# Side-chain choices for a nanobody against a Fido domain

The target is a Fido domain-containing protein from Bacillota, possibly a single domain of it. Its binding site combines a loop with neighboring helices.

Target sequence: MRLLTVPDIILLHQKLIEQTGGSHGIRDISLIESAINRPLATFDGQDLYPSENAKIAAVTYSLVNNHAFVDGNKRVGVAAMLLLLRINGYRLPYTQQELVALGLSLANGSAAEKDILIWIENHKK

Starting nanobody: QLQLVESGGGLVQAGGSMRLSCAASRNVNIDYMGWHRQAPGKQRELVAKIIIGLEIYADSVKGRFTISRDNTKNTVYLQMNSLKVEDTAVYYCAAMIVRTGRKYWGQGTQVTVSS

The two are predicted to dock like this:
Amino acid sequence: MRLLTVPDIILLHQKLIEQTGGSHGIRDISLIESAINRPLATFDGQDLYPSENAKIAAVTYSLVNNHAFVDGNKRVGVAAMLLLLRINGYRLPYTQQELVALGLSLANGSAAEKDILIWIENHKK
Amino acid sequence: QLQLVESGGGLVQAGGSMRLSCAASRNVNIDYMGWHRQAPGKQRELVAKIIIGLEIYADSVKGRFTISRDNTKNTVYLQMNSLKVEDTAVYYCAAMIVRTGRKYWGQGTQVTVSS
Repeated sequence: MRLLTVPDIILLHQKLIEQTGGSHGIRDISLIESAINRPLATFDGQDLYPSENAKIAAVTYSLVNNHAFVDGNKRVGVAAMLLLLRINGYRLPYTQQELVALGLSLANGSAAEKDILIWIENHKK
Repeated sequence: QLQLVESGGGLVQAGGSMRLSCAASRNVNIDYMGWHRQAPGKQRELVAKIIIGLEIYADSVKGRFTISRDNTKNTVYLQMNSLKVEDTAVYYCAAMIVRTGRKYWGQGTQVTVSS
């Protein structure tokens, strides 16, 4: 599975703020590192997350909720999800309304990591 | 320091049921909770785990065991039904906080299934 790096996420965030507004700034770079490294987690010699989709969902959720950036955490999380899917060979059909709805449900706490996983699975079909 | 406190276990006849519990000593965000077991002379093996809201079972226990989690108490349960002599083992609770890489094991609880 191809992964994003800390510089990739920082660049993605910078572009999103430039294009869609808000404040630049990183509160804590270690929270970016934590989010993007979740796919590598193991327990007792086995991958903690059972699939590529689960790994992508974990990164997305962590970027939205770790609050590593001053602003745009929801936007960068959803954008990272789409970029991870694309660099791993997937191009999912979706509407902008669906993306906005997903981002809002994550930010307001009504959606969890499992809901992101279900979203990805539903759109791959 | 996070500790896992296991309860339940003991002796049960084949075909019987038993429930194990494991509570985390602190109310922290725990990404992974699960049960492993080690039979005499064998390697420790995964029994069941919960990660990202998914319940994952070893093939040998599917349909007989149910894992569940109460996130408000940071407690994981293992309901074991239709027990077999082969299920005799020490059962260990396991947990992980992914952000820190910290991994935790309980002290284990003996489950003995008599024929």

Numbering runs sequentially along each chain, without an antibody scheme. Initially, the binder's CDR1, CDR3 and framework surround target F43, while CDR2 reaches from target L48 and Y49 to the helical E113 and L117. Every structure here, like every gain, loss or lack of change, comes from computation rather than measurement.

Each round alters the incumbent, the best design so far. All replacements are in the binder.

## Round 1

What does I52G do in CDR2?

Result: It is computed to be favorable and is carried forward. Isoleucine's contacts with target A54, A57 and E113 give way to a backbone-to-backbone hydrogen bond with target K114, which binder L54 now also touches. Removing the side chain probably lets the backbones approach.

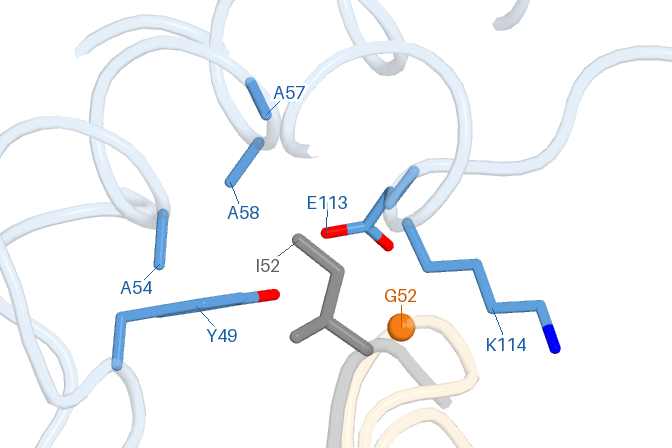
I52G near target A54, E113 and K114, with old side chains gray, new ones orange and target residues blue. Here and below, any dashes link polar atoms that lie close in one sampled model; the text follows the consensus of the predictions, so the two can differ.

## Round 2

How does M96L fare in CDR3?

Result: It is predicted to be severely damaging. Like methionine, leucine meets target F43 and L48, but binder K103 loses its hydrogen bond to the target T42 backbone. Branching may disturb the local fit.

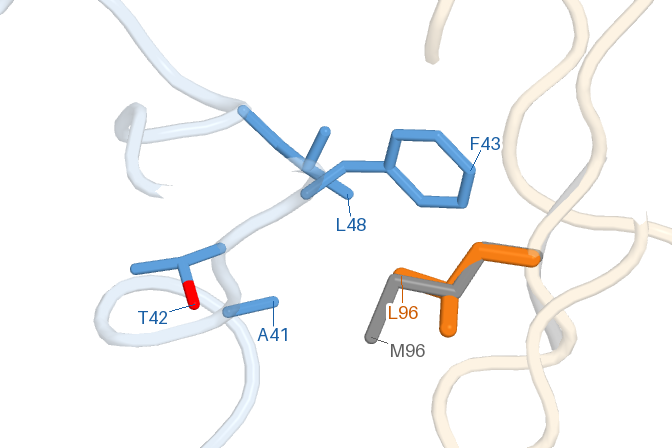
M96L beside target T42, F43 and L48.

## Round 3

What follows from G52T in CDR2?

Result: The variant is predicted to bind worse. Threonine touches target E113 and hydrogen-bonds to it, apparently a poor exchange for glycine's backbone bond with target K114.

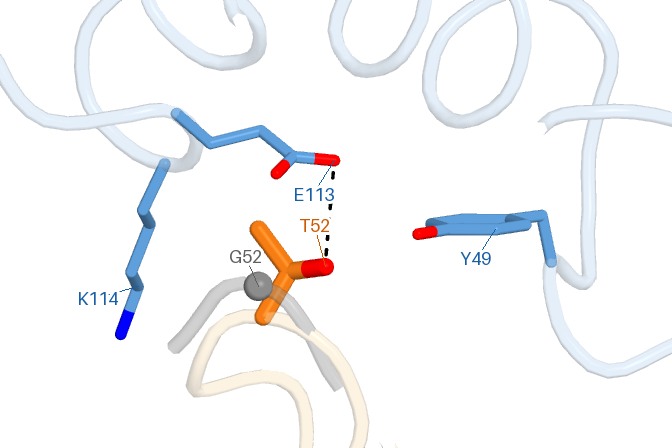
G52T with target Y49, E113 and K114.

## Round 4

Does the isomer swap I51L matter in CDR2?

Result: It is computed to be unfavorable. Leucine still lies against target L48 and Y49, but binder L54 loses target K114 and binder M96 loses target L48. The altered shape seems to shift other contacts.

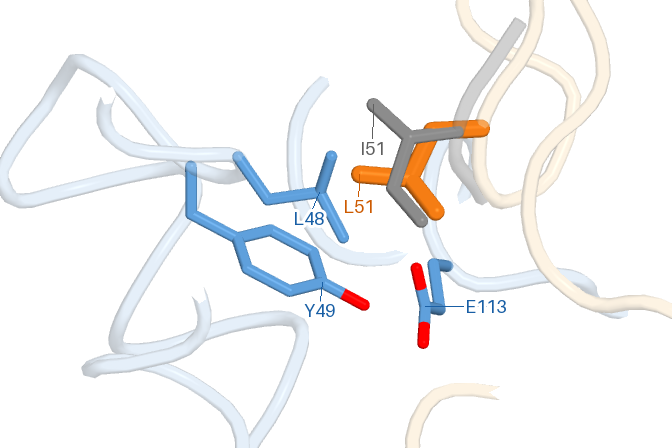
I51L near target L48 and Y49.

## Round 5

What about a charge there, with I51K?

Result: Predicted binding is far worse. No reliable pose emerges, so the new contacts are unknown. Burying a charge where isoleucine meets target L48 and Y49 is plausibly costly.

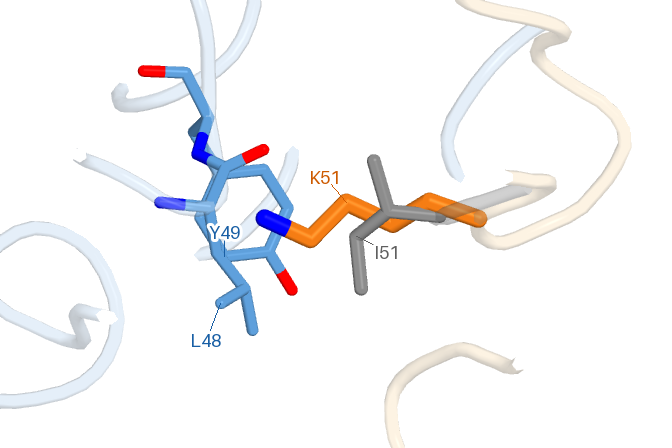
I51K overlaid on the incumbent's pose, with target L48 and Y49.

## Round 6

How does CDR3 respond to M96I?

Result: The replacement is computed to be highly unfavorable, and the complex cannot be modelled with confidence. Methionine's flexible, unbranched chain may fit against target F43 and L48 in a way neither isoleucine nor leucine can.

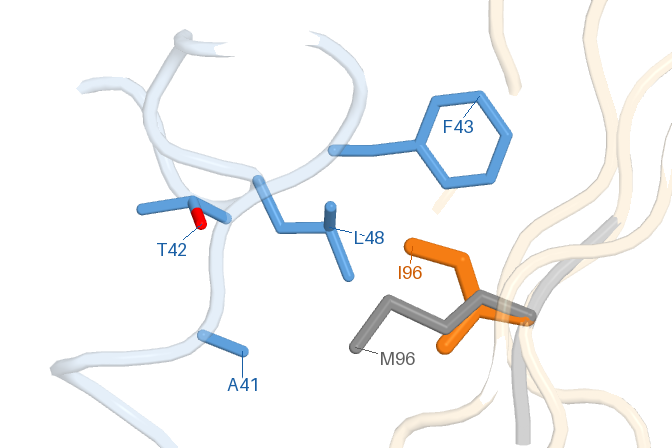
M96I placed on the incumbent's pose, near target F43 and L48.

## Round 7

What does V98I change in CDR3?

Result: It is predicted to be advantageous and joins the incumbent. Isoleucine keeps valine's contacts with target R38 and A41 and also reaches target L48, which binder M96 relinquishes. The extra carbon probably fills the space better.

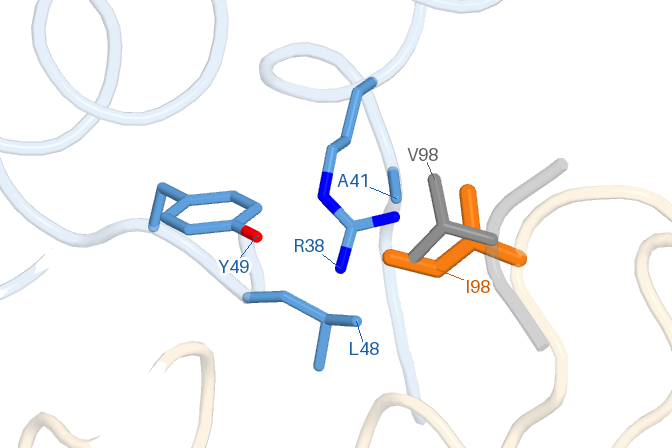
V98I among target R38, A41 and L48.

## Round 8

What happens with K49G+L54I in CDR2?

Result: The pair is predicted to bind better, and both replacements are kept. Glycine gives up lysine's hydrogen bonds to the backbone of target D47 and L48. Binder I54 retains leucine's contacts with target K114 and L117, adding target Y49, A54 and E113.

Elsewhere, binder L46 gains target Q46, and target L48 trades binder I98 for binder I56. Broader packing may outweigh the lost bonds, though neither replacement can be credited alone.

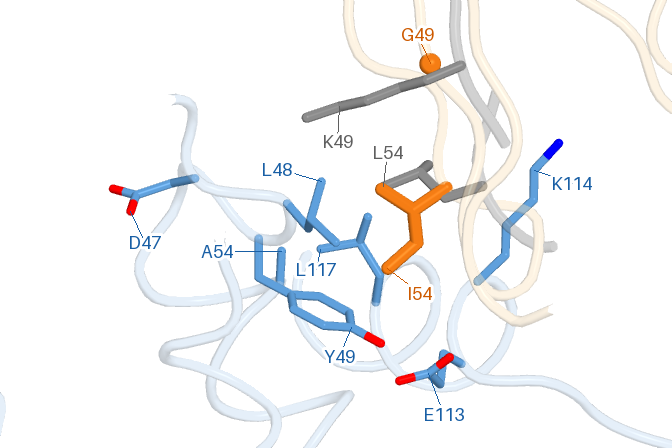
K49G+L54I with target D47, L48, Y49, K114 and L117.

## Round 9

How does G49K+M96Y, spanning CDR2 and CDR3, compare?

Result: It is computed to be strongly unfavorable. Lysine again bonds to the target D47 backbone, and tyrosine touches target L48 as well as F43, but binder L46 and I56 lose their recent gains. Crowding around target L48 is possible, from either replacement or both.

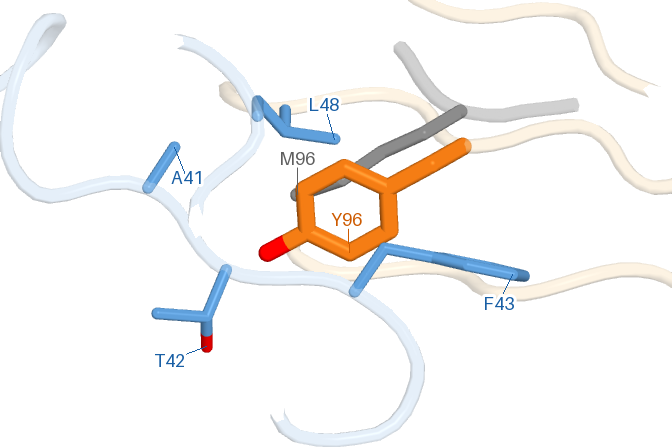
M96Y beside target F43 and L48.

## Round 10

What is the effect of I54S in CDR2?

Result: It is predicted to be damaging. Isoleucine spans target Y49, A54, E113, K114 and L117, whereas small, polar serine only grazes the last two. Lost nonpolar packing is the likely cost.

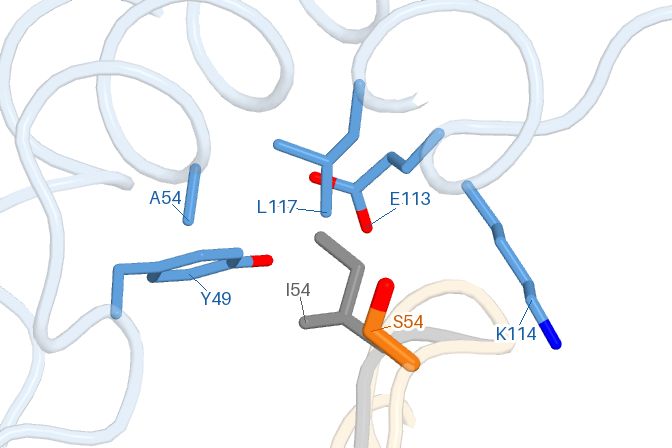
I54S near target Y49, K114 and L117.

## Round 11

Where does Y32D+K103Y, in CDR1 and CDR3, lead?

Result: The variant is predicted to bind much worse, with no dependable pose. In the incumbent, both residues touch target F43, and binder Y32 also meets target L48. Aspartate may suit that nonpolar patch poorly, but the two effects cannot be separated.

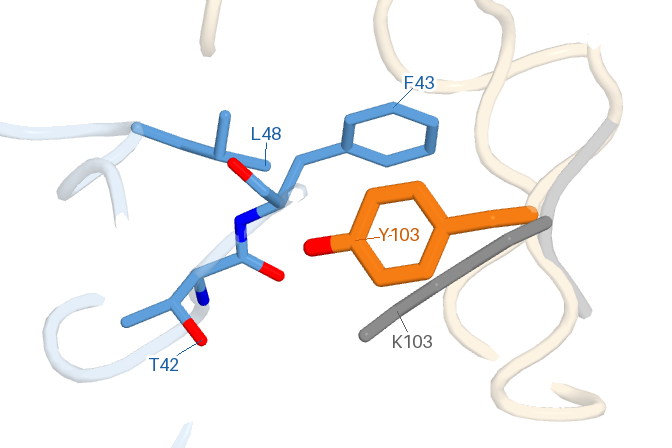
K103Y superimposed on the incumbent's pose, with target T42, F43 and L48.

## Round 12

And K103L alone, in CDR3?

Result: This is computed to be very unfavorable. Leucine preserves lysine's contact with target F43, and binder G52 even gains a backbone hydrogen bond with target E113. The contacts do not explain the drop.

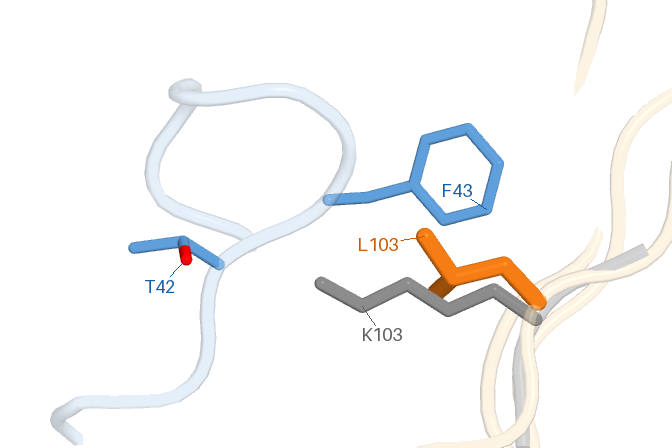
K103L beside target T42 and F43.

## Round 13

What does I54V+A95S do across CDR2 and CDR3?

Result: Predicted binding is worse. Valine holds target K114 and L117 but loses target Y49, A54 and E113, while position 95 only brushes target F43 either way. The shorter chain at 54 is a plausible cause, though not an isolated one.

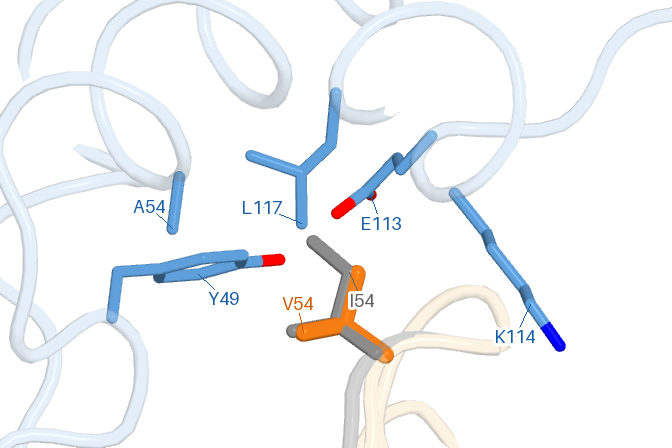
I54V with target Y49, A54, K114 and L117.

## Round 14

How does I98Q play out in CDR3?

Result: It is predicted to be damaging. Glutamine finds no lasting partner where isoleucine rests against target R38 and A41, although binder M96 regains target L48. This spot appears to prefer a nonpolar chain.

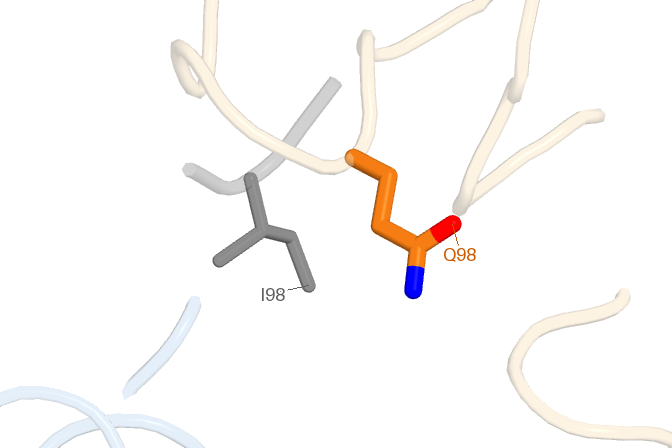
I98Q with the old binder laid onto the new pose and no target residue close enough to draw.

## Round 15

What comes of G53E+Y104E, in CDR2 and CDR3?

Result: The pair is computed to be unfavorable. Both positions stay marginal, with 53 skimming target K114 and now A112, and 104 skimming target F43. Binder L46 loses target Q46, but the contacts implicate neither glutamate clearly.

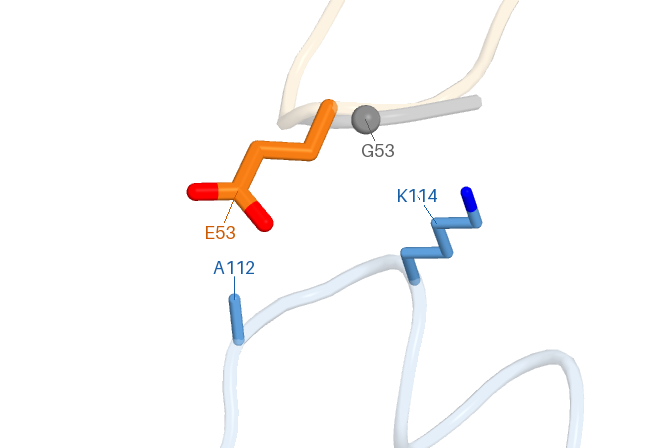
G53E near target A112 and K114.

## Round 16

What difference does G52A make in CDR2?

Result: The design is predicted to bind worse. Alanine touches target E113, binder I54 loses that residue, and the backbone bond with target K114 disappears. Even a methyl group seems to obstruct close approach.

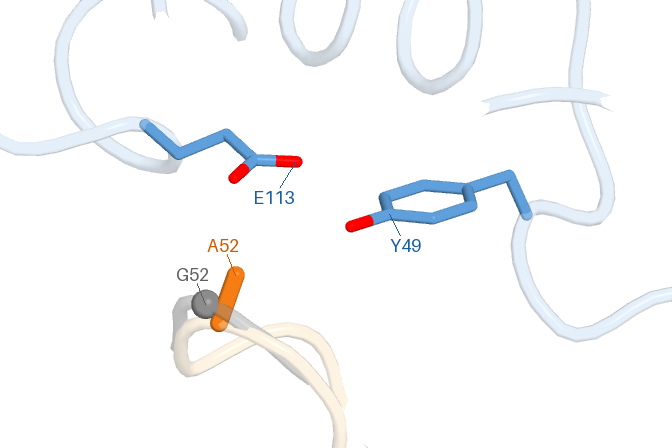
G52A beside target Y49 and E113.

## Round 17

How does CDR2 take I56V?

Result: It is predicted to be tolerated, with little change, and the incumbent stays. Valine keeps target P50 but loses target L48, which binder I98 picks up, perhaps in compensation.

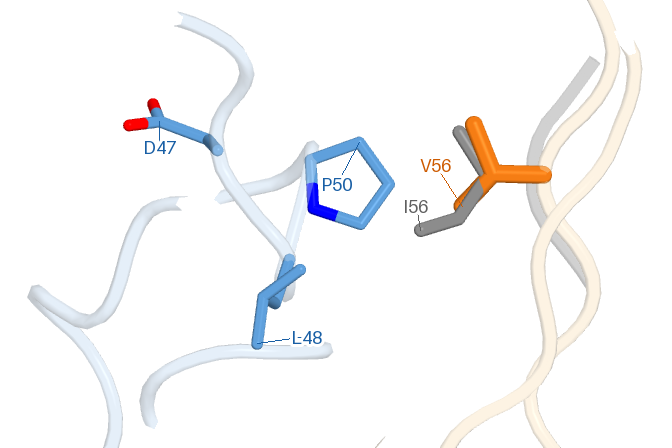
I56V with target D47, L48 and P50.

## Round 18

What does G52S bring to CDR2?

Result: It is computed to be unfavorable. Like threonine, serine trades the backbone bond with target K114 for a hydrogen bond to target E113. Binder G53 gains a bond to target K114, but binder I54 loses target Y49. A side chain here again seems to spoil the fit.

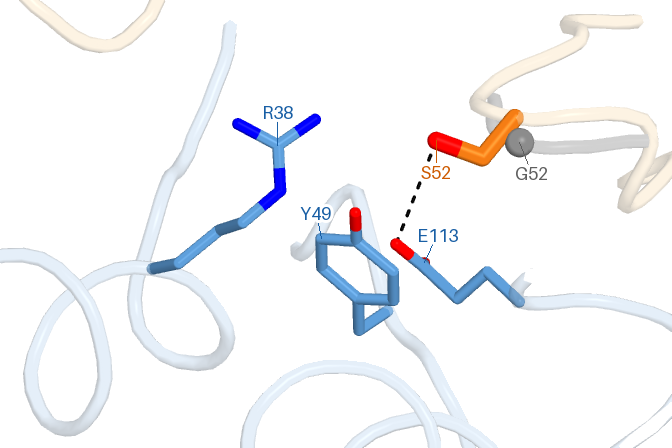
G52S near target R38, Y49 and E113.

## Round 19

How does I51W+A95W fare in CDR2 and CDR3?

Result: It is predicted to be heavily damaging, and no trustworthy pose is found. Tryptophan could overfill isoleucine's place against target L48 and Y49, or disrupt the binder where alanine merely grazes target F43. Either or both may be responsible.

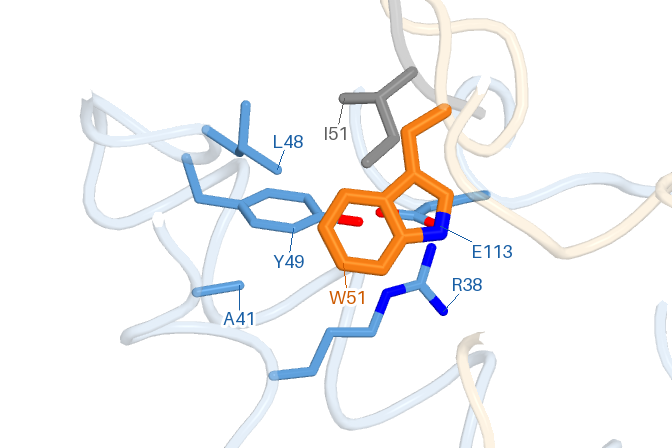
I51W overlaid on the incumbent's pose, near target L48 and Y49.

## What this target wants

The best design carries K49G+I52G+L54I+V98I and is predicted to bind far better than the start, in a confidently modelled pose.

Final sequence: QLQLVESGGGLVQAGGSMRLSCAASRNVNIDYMGWHRQAPGKQRELVAGIIGGIEIYADSVKGRFTISRDNTKNTVYLQMNSLKVEDTAVYYCAAMIIRTGRKYWGQGTQVTVSS

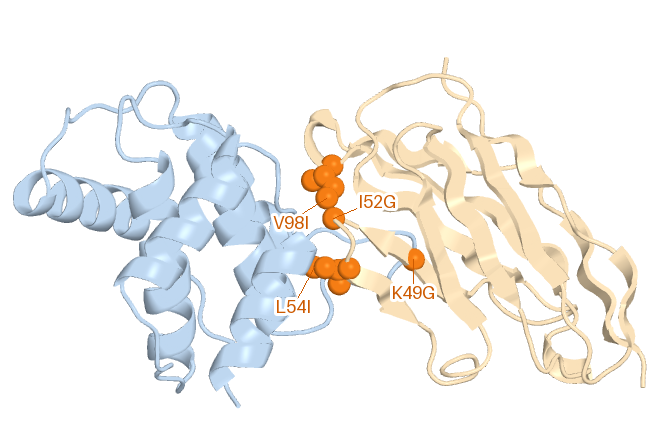
The final complex, with the target pale blue, the binder pale orange and side chains that differ from the start as orange spheres.

The predictions favor a largely nonpolar enclosure for target F43, formed by binder Y32, H36, A94, M96, K103 and W105. Unbranched methionine at 96 and lysine at 103 each do far better than leucine, so hydrophobicity alone is insufficient. Modelled salt bridges join binder D31 to target R38 and binder R44 to target D44, though no round tests them.

In the binder's CDR2, the predictions favor glycine at 52 for backbone pairing with target K114, isoleucine at 51 against target L48 and Y49, and isoleucine at 54 against the helices, together with glycine at 49. Position 56 accepts isoleucine or valine. In CDR3, isoleucine at 98 best suits target R38 and A41.

They disfavor any tested side chain at binder position 52, branching at 96, and polar or charged replacements at 51, 54 and 98.